# Designing a minibinder for a charged sheet

Arginine is an awkward partner at an interface: its charged tip is costly to take out of water, while its long stem and flat face invite packing. Our site, on a bacterial DUF2271 domain-containing protein, is mostly beta strand, with several arginines scattered among nonpolar side chains. A binder has to cope with both kinds of chemistry.

The target sequence: MNIGLIAPLLAAFLFWSESLTSVTTSEVSLRCMIQMVNYDGEGAYVIVGLVDSEGKYLDTLYVLGDDEDWYYELEEWWKFFGRSKDSIDGITGPTLGGGERTILQLNLKEDWLDRGYGLRFETGVENEGYFPREVVIPLTSDLQHGKHPGEGFIRYVRLAIG

The starting design, a helical minibinder of 70 residues: SEEEAERLEDELDELLLKGKVRYPDLIPKLNEYSKTADPDKGGEPEYWEKKIAELEAMIAEAKAEAEAAQ

Each effect reported here rests on a model's assessment of a predicted interface, so structures and outcomes alike are computed, not measured.

At the start, the binder's first helix lies across target R31, M33, R101, Y156 and R158, while its second runs past target G99 through I103. Each trial changes the best binder so far, called the reference, and only an improvement replaces it.

## 1. Positions 20, 42 and 51

We change K to A at position 20, G to M at position 42 and K to R at position 51. Predicted binding is stronger.

Binder K20, in helix 1, has no stable partner. A20 nestles against target R31 and I103 and takes over from binder L17 in making a backbone hydrogen bond to R31, as the binder shifts on the sheet. Binder M42, in a loop, only grazes target R155, and R51 in helix 3 makes no lasting contact. The small alanine may allow a closer fit, but its share is not isolated. All three changes carry forward.

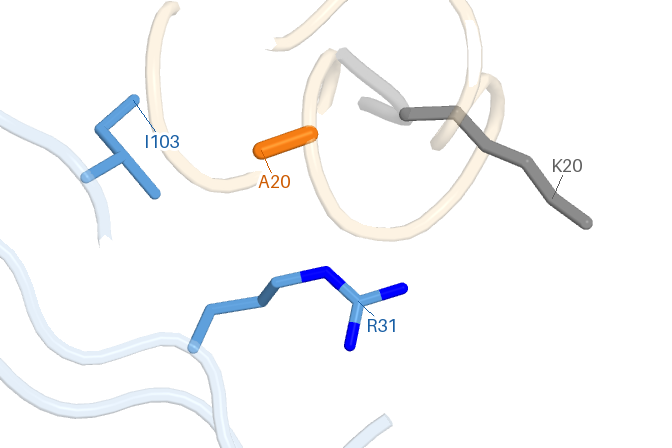
K to A at position 20 beside target R31 and I103, with the old side chain gray, the new one orange and target residues blue. Throughout, dashed lines are the polar contacts of just the one model drawn; the description keeps to bonds found in a majority of the models.

## 2. Glycine at position 13

Set D to G at position 13 against the reference, and the predicted advantage goes to the reference.

Binder D13, in helix 1, forms salt bridges with target R101 and R158, hydrogen bonds to Y156 and rests against M33. Glycine keeps only glancing contacts, and losing that network is the likely cost. It may also loosen the helix.

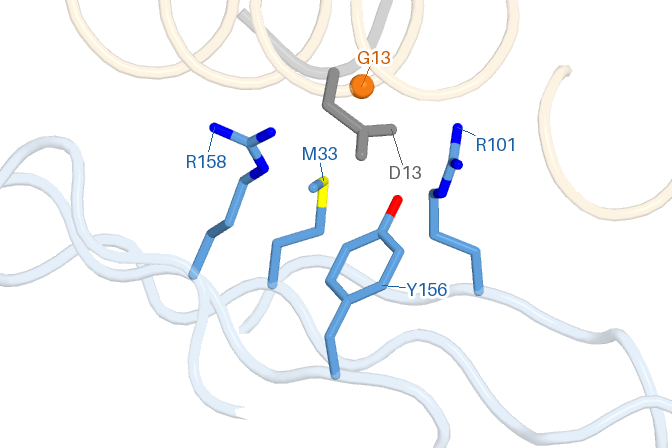
D to G at position 13, with target M33, R101, Y156 and R158.

## 3. Histidine at position 13

The change is D to H at position 13, and its computed effect on binding is unfavorable.

Histidine sits among the same neighbors and hydrogen bonds to target R101 and Y156, but the salt bridges disappear, as does the one from binder E9 to target R101. Filling the space apparently cannot replace a negative charge.

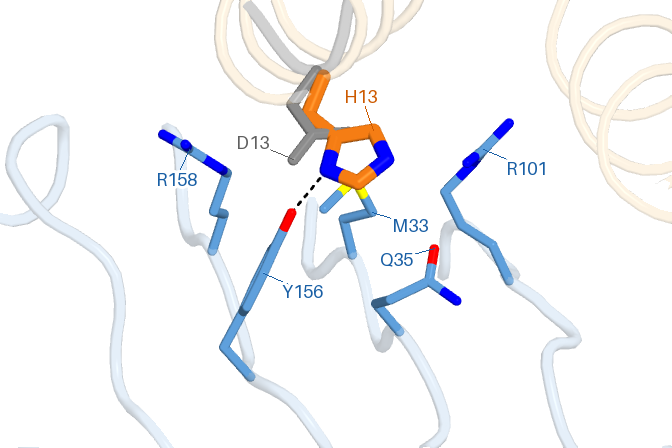
D to H at position 13, with target M33, Q35, R101, Y156 and R158.

## 4. Alanine at 6, arginine at 14

With E to A at position 6 and E to R at position 14, the binder is expected to bind about as before.

These helix 1 glutamates only brush target K147 and R158, respectively. Binder A6 has no regular partner, and R14 puts a positive charge near target R158. That even this is tolerated suggests both positions are peripheral. The reference stays.

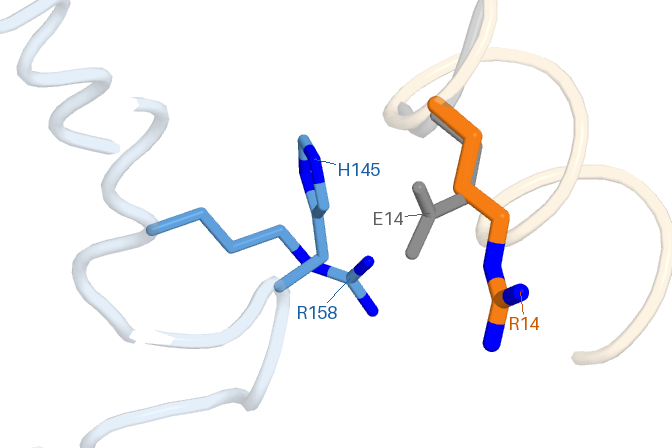
E to R at position 14, with target H145 and R158.

## 5. Tryptophans at 6 and 14

The binder with E to W at position 6 and E to W at position 14 is a weaker predicted hit than the reference.

Neither ring finds a home: binder W6 makes no lasting contact, and W14 merely skims target R158. The contacts do not explain the decline, though exposed aromatics may be a poor trade for negative charge.

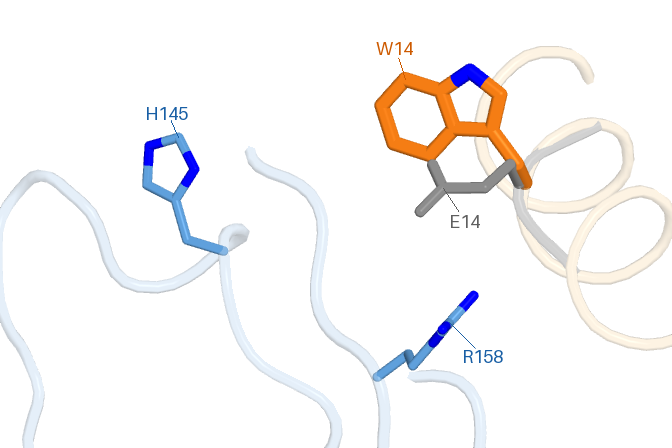
E to W at position 14, with target H145 and R158.

## 6. Positions 24, 31 and 34

In helix 2, we change P to H at position 24, N to Y at position 31 and S to W at position 34. Modelled binding is weaker.

Binder H24 has no stable partner. Y31 trades a hydrogen bond to the target's I103 backbone for packing against G99 and E100. Where binder S34 meets target R101, W34 reaches Q35, R155 and Y156. The binder shifts, and its E9 loses salt bridges to target R101 and R155, which may outweigh the new packing.

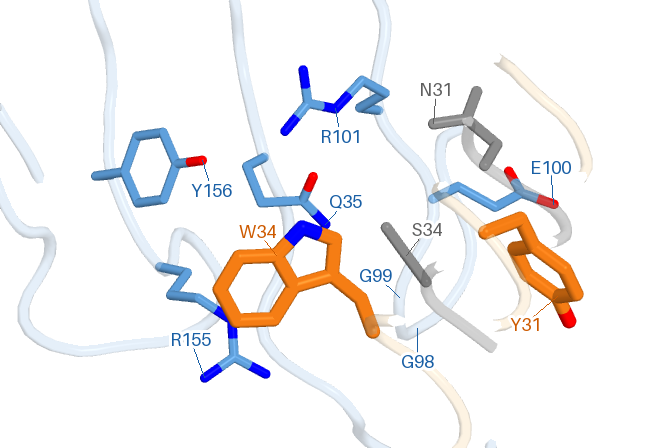
S to W at position 34 and N to Y at position 31, with the old binder laid onto the new pose near target Q35, G99, E100, R101, R155 and Y156.

## 7. Leucine at position 14

Comparing E to L at position 14 with the reference gives roughly a tie in predicted binding.

Leucine, like glutamate, only grazes target R158, so the charge here seems dispensable. The reference keeps E14.

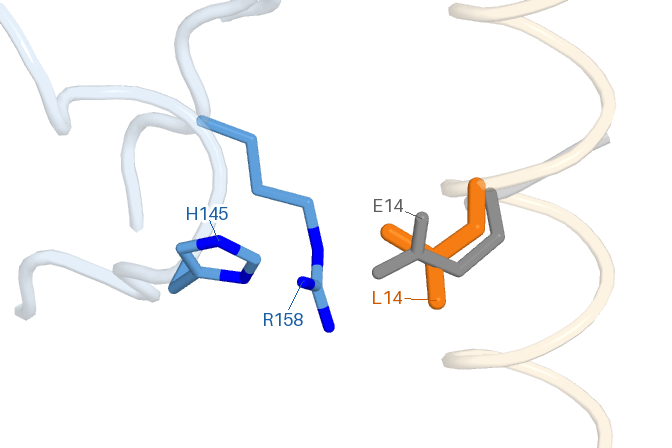
E to L at position 14, with target H145 and R158.

## 8. Positions 21, 27 and 31

This trial combines V to S at position 21, I to L at position 27 and N to E at position 31. The predicted effect on binding is strongly unfavorable.

Binder V21 leans on target R31 and G162, whereas serine offers a hydrogen bond to the G162 backbone. Binder L27 gains packing with target I103, but E31 loses asparagine's hydrogen bond to that residue's backbone. Binder A20 also loses its packing. Any of these losses could contribute.

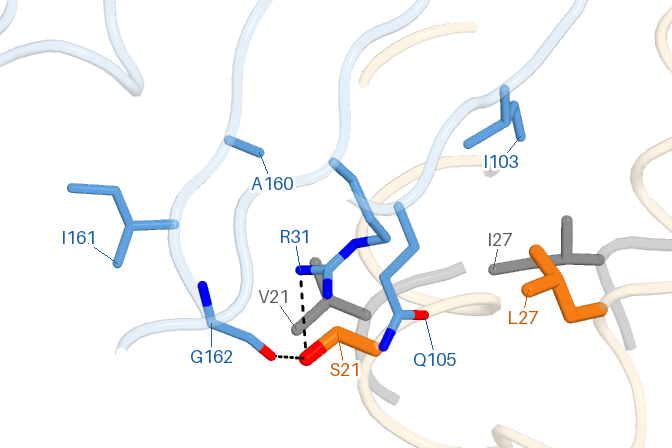
V to S at position 21 and I to L at position 27, with target R31, I103, Q105 and G162.

## 9. Positions 9, 13 and 14

With E to W at position 9, D to I at position 13 and E to Q at position 14, the binder is predicted to bind far less readily.

The complex cannot be modelled reliably, so the new contacts are unknown. In the reference, binder E9 pairs with target R101 and R155, and binder D13 with target R101 and R158. Removing both acids plausibly takes away the helix's anchor.

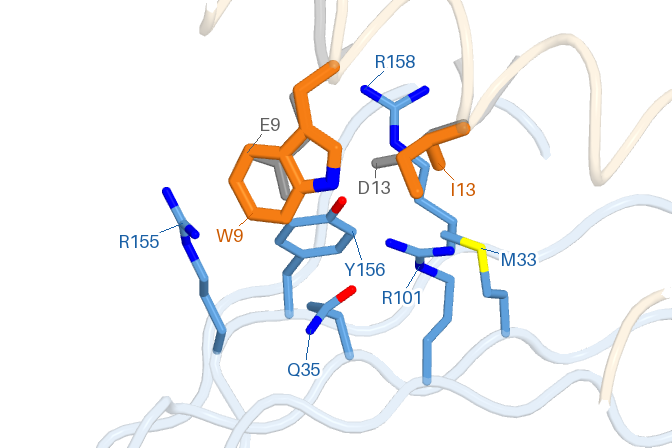
D to I at position 13 and E to W at position 9, with target M33, Q35, R101, R155, Y156 and R158.

## 10. Positions 2 and 12

The binder with E to A at position 2 and L to F at position 12 is a stronger predicted hit than the reference.

Position 2 has no stable target contact in either form. Further along helix 1, L12 hardly reaches target R101, while F12 lies against it, and binder L16 gains contact with target M33. Aromatic rings suit arginine's flat face, making F12 the likelier contributor, though it is not tested alone. Both changes carry forward.

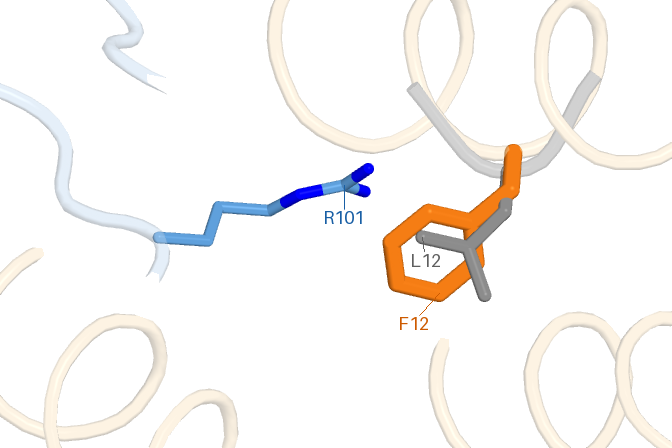
L to F at position 12, with target R101.

## 11. Positions 13 and 31

After D to A at position 13 and N to D at position 31, computed binding is much weaker.

Binder D31 preserves asparagine's hydrogen bonds to target T102 and the I103 backbone. Binder A13 still touches target M33 and R158, but loses the salt bridges and the hydrogen bond to Y156. Trials 2 and 3 make that the more likely cause.

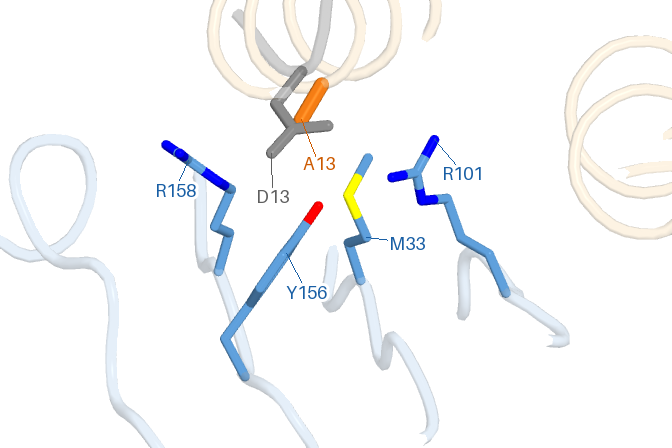
D to A at position 13, with target M33, R101, Y156 and R158.

## 12. Positions 13 and 17

Set D to L at position 13 and L to D at position 17 against the reference, and the reference has a large predicted advantage.

No trustworthy placement emerges for this variant. The swap preserves net charge, but removes the acid between target R101 and R158 and puts one where leucine covers target R158 and A160. Where the charge sits appears to matter.

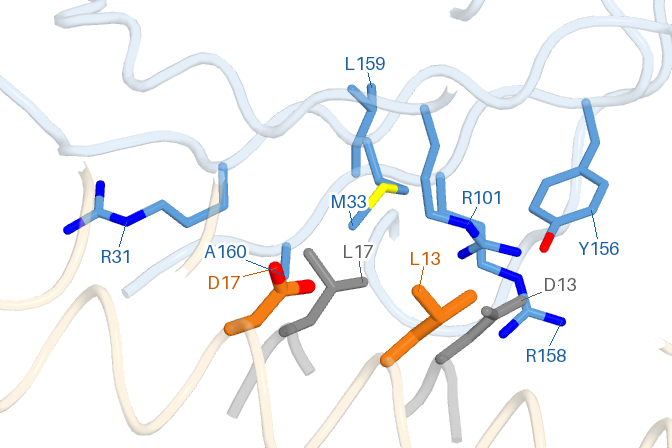
D to L at position 13 and L to D at position 17, with target R31, M33, R101, Y156, R158 and A160.

## 13. Positions 20 and 21

The changes are A to S at position 20 and V to L at position 21. Their modelled effect on binding is about neutral.

Serine is nearly as small as alanine and keeps its contacts with target R31 and I103. Binder L21 extends beyond target G162 to R31 and I161, without evident benefit. Neither change is kept.

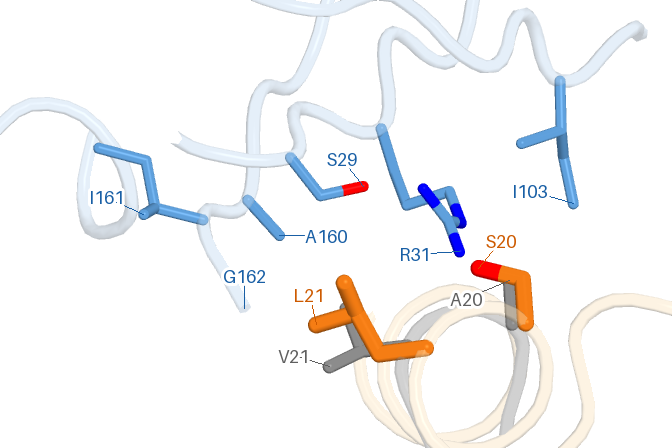
V to L at position 21 and A to S at position 20, with target R31, I103, I161 and G162.

## 14. Tyrosine at position 17

With L to Y at position 17, the binder is expected to bind much less readily.

Leucine fits against target R158 and A160. Tyrosine leaves R158, reaches target R31 and H145, and hydrogen bonds to the I161 backbone, while binder A20 loses its packing. Despite its new contacts, the longer side chain may keep this end of helix 1 from seating well.

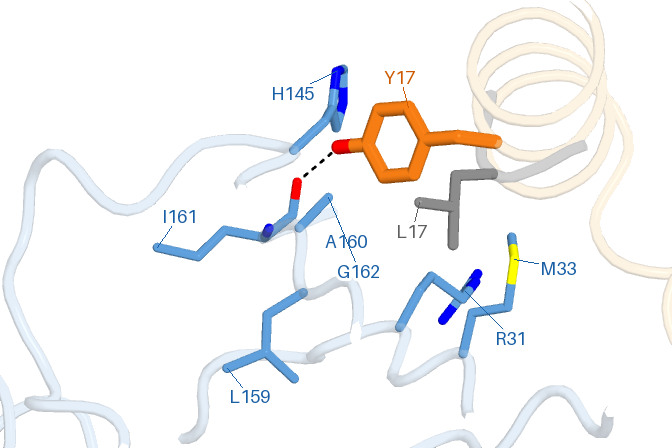
L to Y at position 17, with target R31, H145, A160 and I161.

## 15. Positions 20 and 30

The binder with A to Y at position 20 and L to I at position 30 is a far weaker predicted hit than the reference.

Binder Y20 still touches target R31 and gains a hydrogen bond to Q105, but loses the backbone hydrogen bond to R31 and the contact with I103. Binder I30 only brushes target I103, where leucine packs, and binder V21 leaves target G162. Crowding at position 20 is plausible, though either change could contribute.

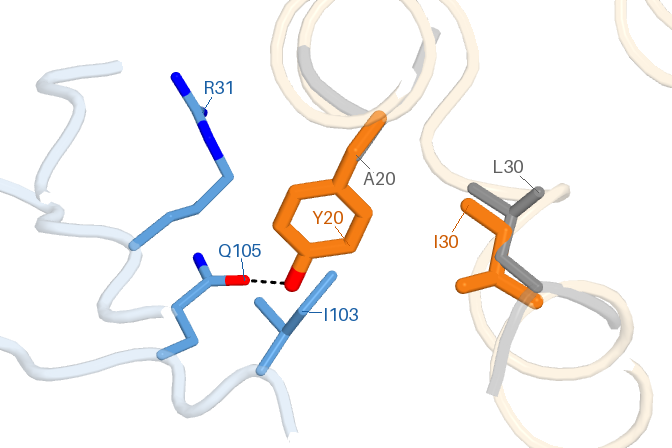
A to Y at position 20 and L to I at position 30, with the old binder laid onto the new pose near target R31, I103 and Q105.

## 16. Phenylalanine at position 34

After S to F at position 34, predicted binding is stronger.

Serine in helix 2 meets only target R101, whereas phenylalanine lies along R101, T102 and I103. Binder D40 also gains a hydrogen bond to target N38. Covering more of the strand seems to outweigh the contacts that binder A20 and L30 lose with target I103. The bulkier tryptophan in trial 6 lands elsewhere, although other changes accompany it. F34 carries forward.

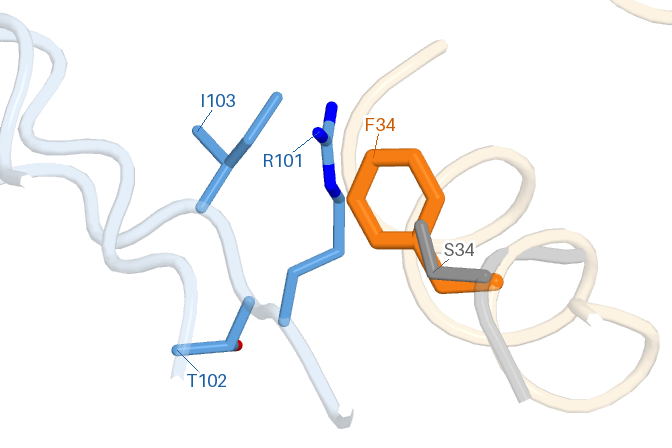
S to F at position 34, with target R101, T102 and I103.

## 17. Tryptophan at position 12

Comparing F to W at position 12 with the reference gives about a tie in computed binding.

Both rings rest on target R101, suggesting that phenylalanine already covers the useful surface. The reference keeps F12.

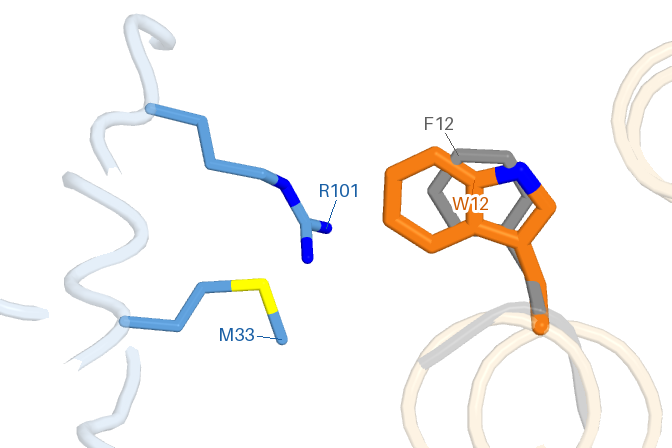
F to W at position 12, with target M33 and R101.

## 18. Tryptophan at position 20

The change is A to W at position 20, and its predicted effect on binding is strongly unfavorable.

Tryptophan reaches target I103 but gives up alanine's packing and backbone hydrogen bond with R31. The binder moves, and its E9 loses hold of target R101 and Y156. Bulk here appears to disturb the helix several turns away.

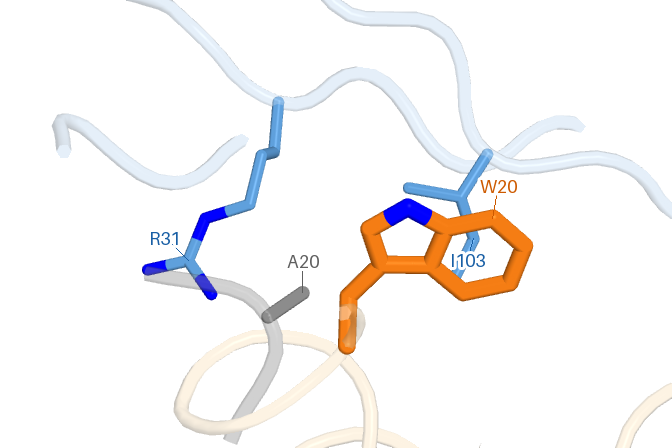
A to W at position 20, with target R31 and I103.

## What this target wants

The best design comes from trial 16 and is predicted to bind far better than the start. It carries A2, F12, A20, F34, M42 and R51.

The final sequence: SAEEAERLEDEFDELLLKGAVRYPDLIPKLNEYFKTADPDKMGEPEYWEKRIAELEAMIAEAKAEAEAAQ

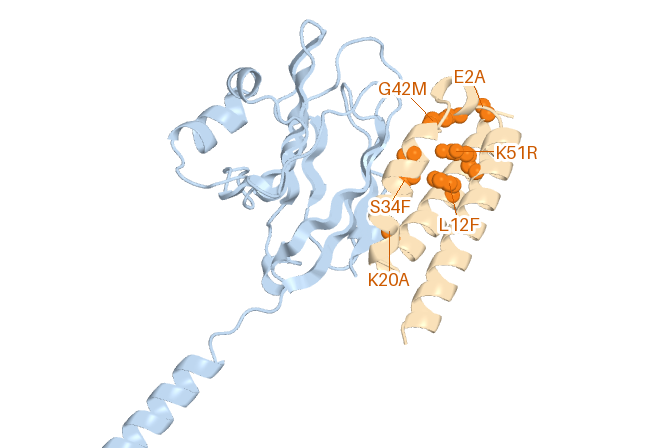
The whole final complex, with the target pale blue, the binder pale orange and side chains that differ from the start as orange spheres.

The predictions favor precisely placed acids on helix 1. Binder D13, bridging target R101 and R158, has the clearest support, since every variant without it fares worse. Binder E9 and D10 extend the network to target R155 and K147, though neither is tested alone. Position 14 is more forgiving.

Around target R101, the predictions favor aromatic packing: phenylalanine at binder position 34, and phenylalanine or tryptophan at 12. Near target R31 and A160, they favor a close fit, with alanine or serine at binder position 20, leucine at 17 and probably a nonpolar side chain at 21. Binder N31 supplies hydrogen bonds to target T102 and the I103 backbone.

The things to avoid, on these predictions, are removing the acid at 13, putting large rings at 17 or 20, and adding tryptophans where they have little to rest against.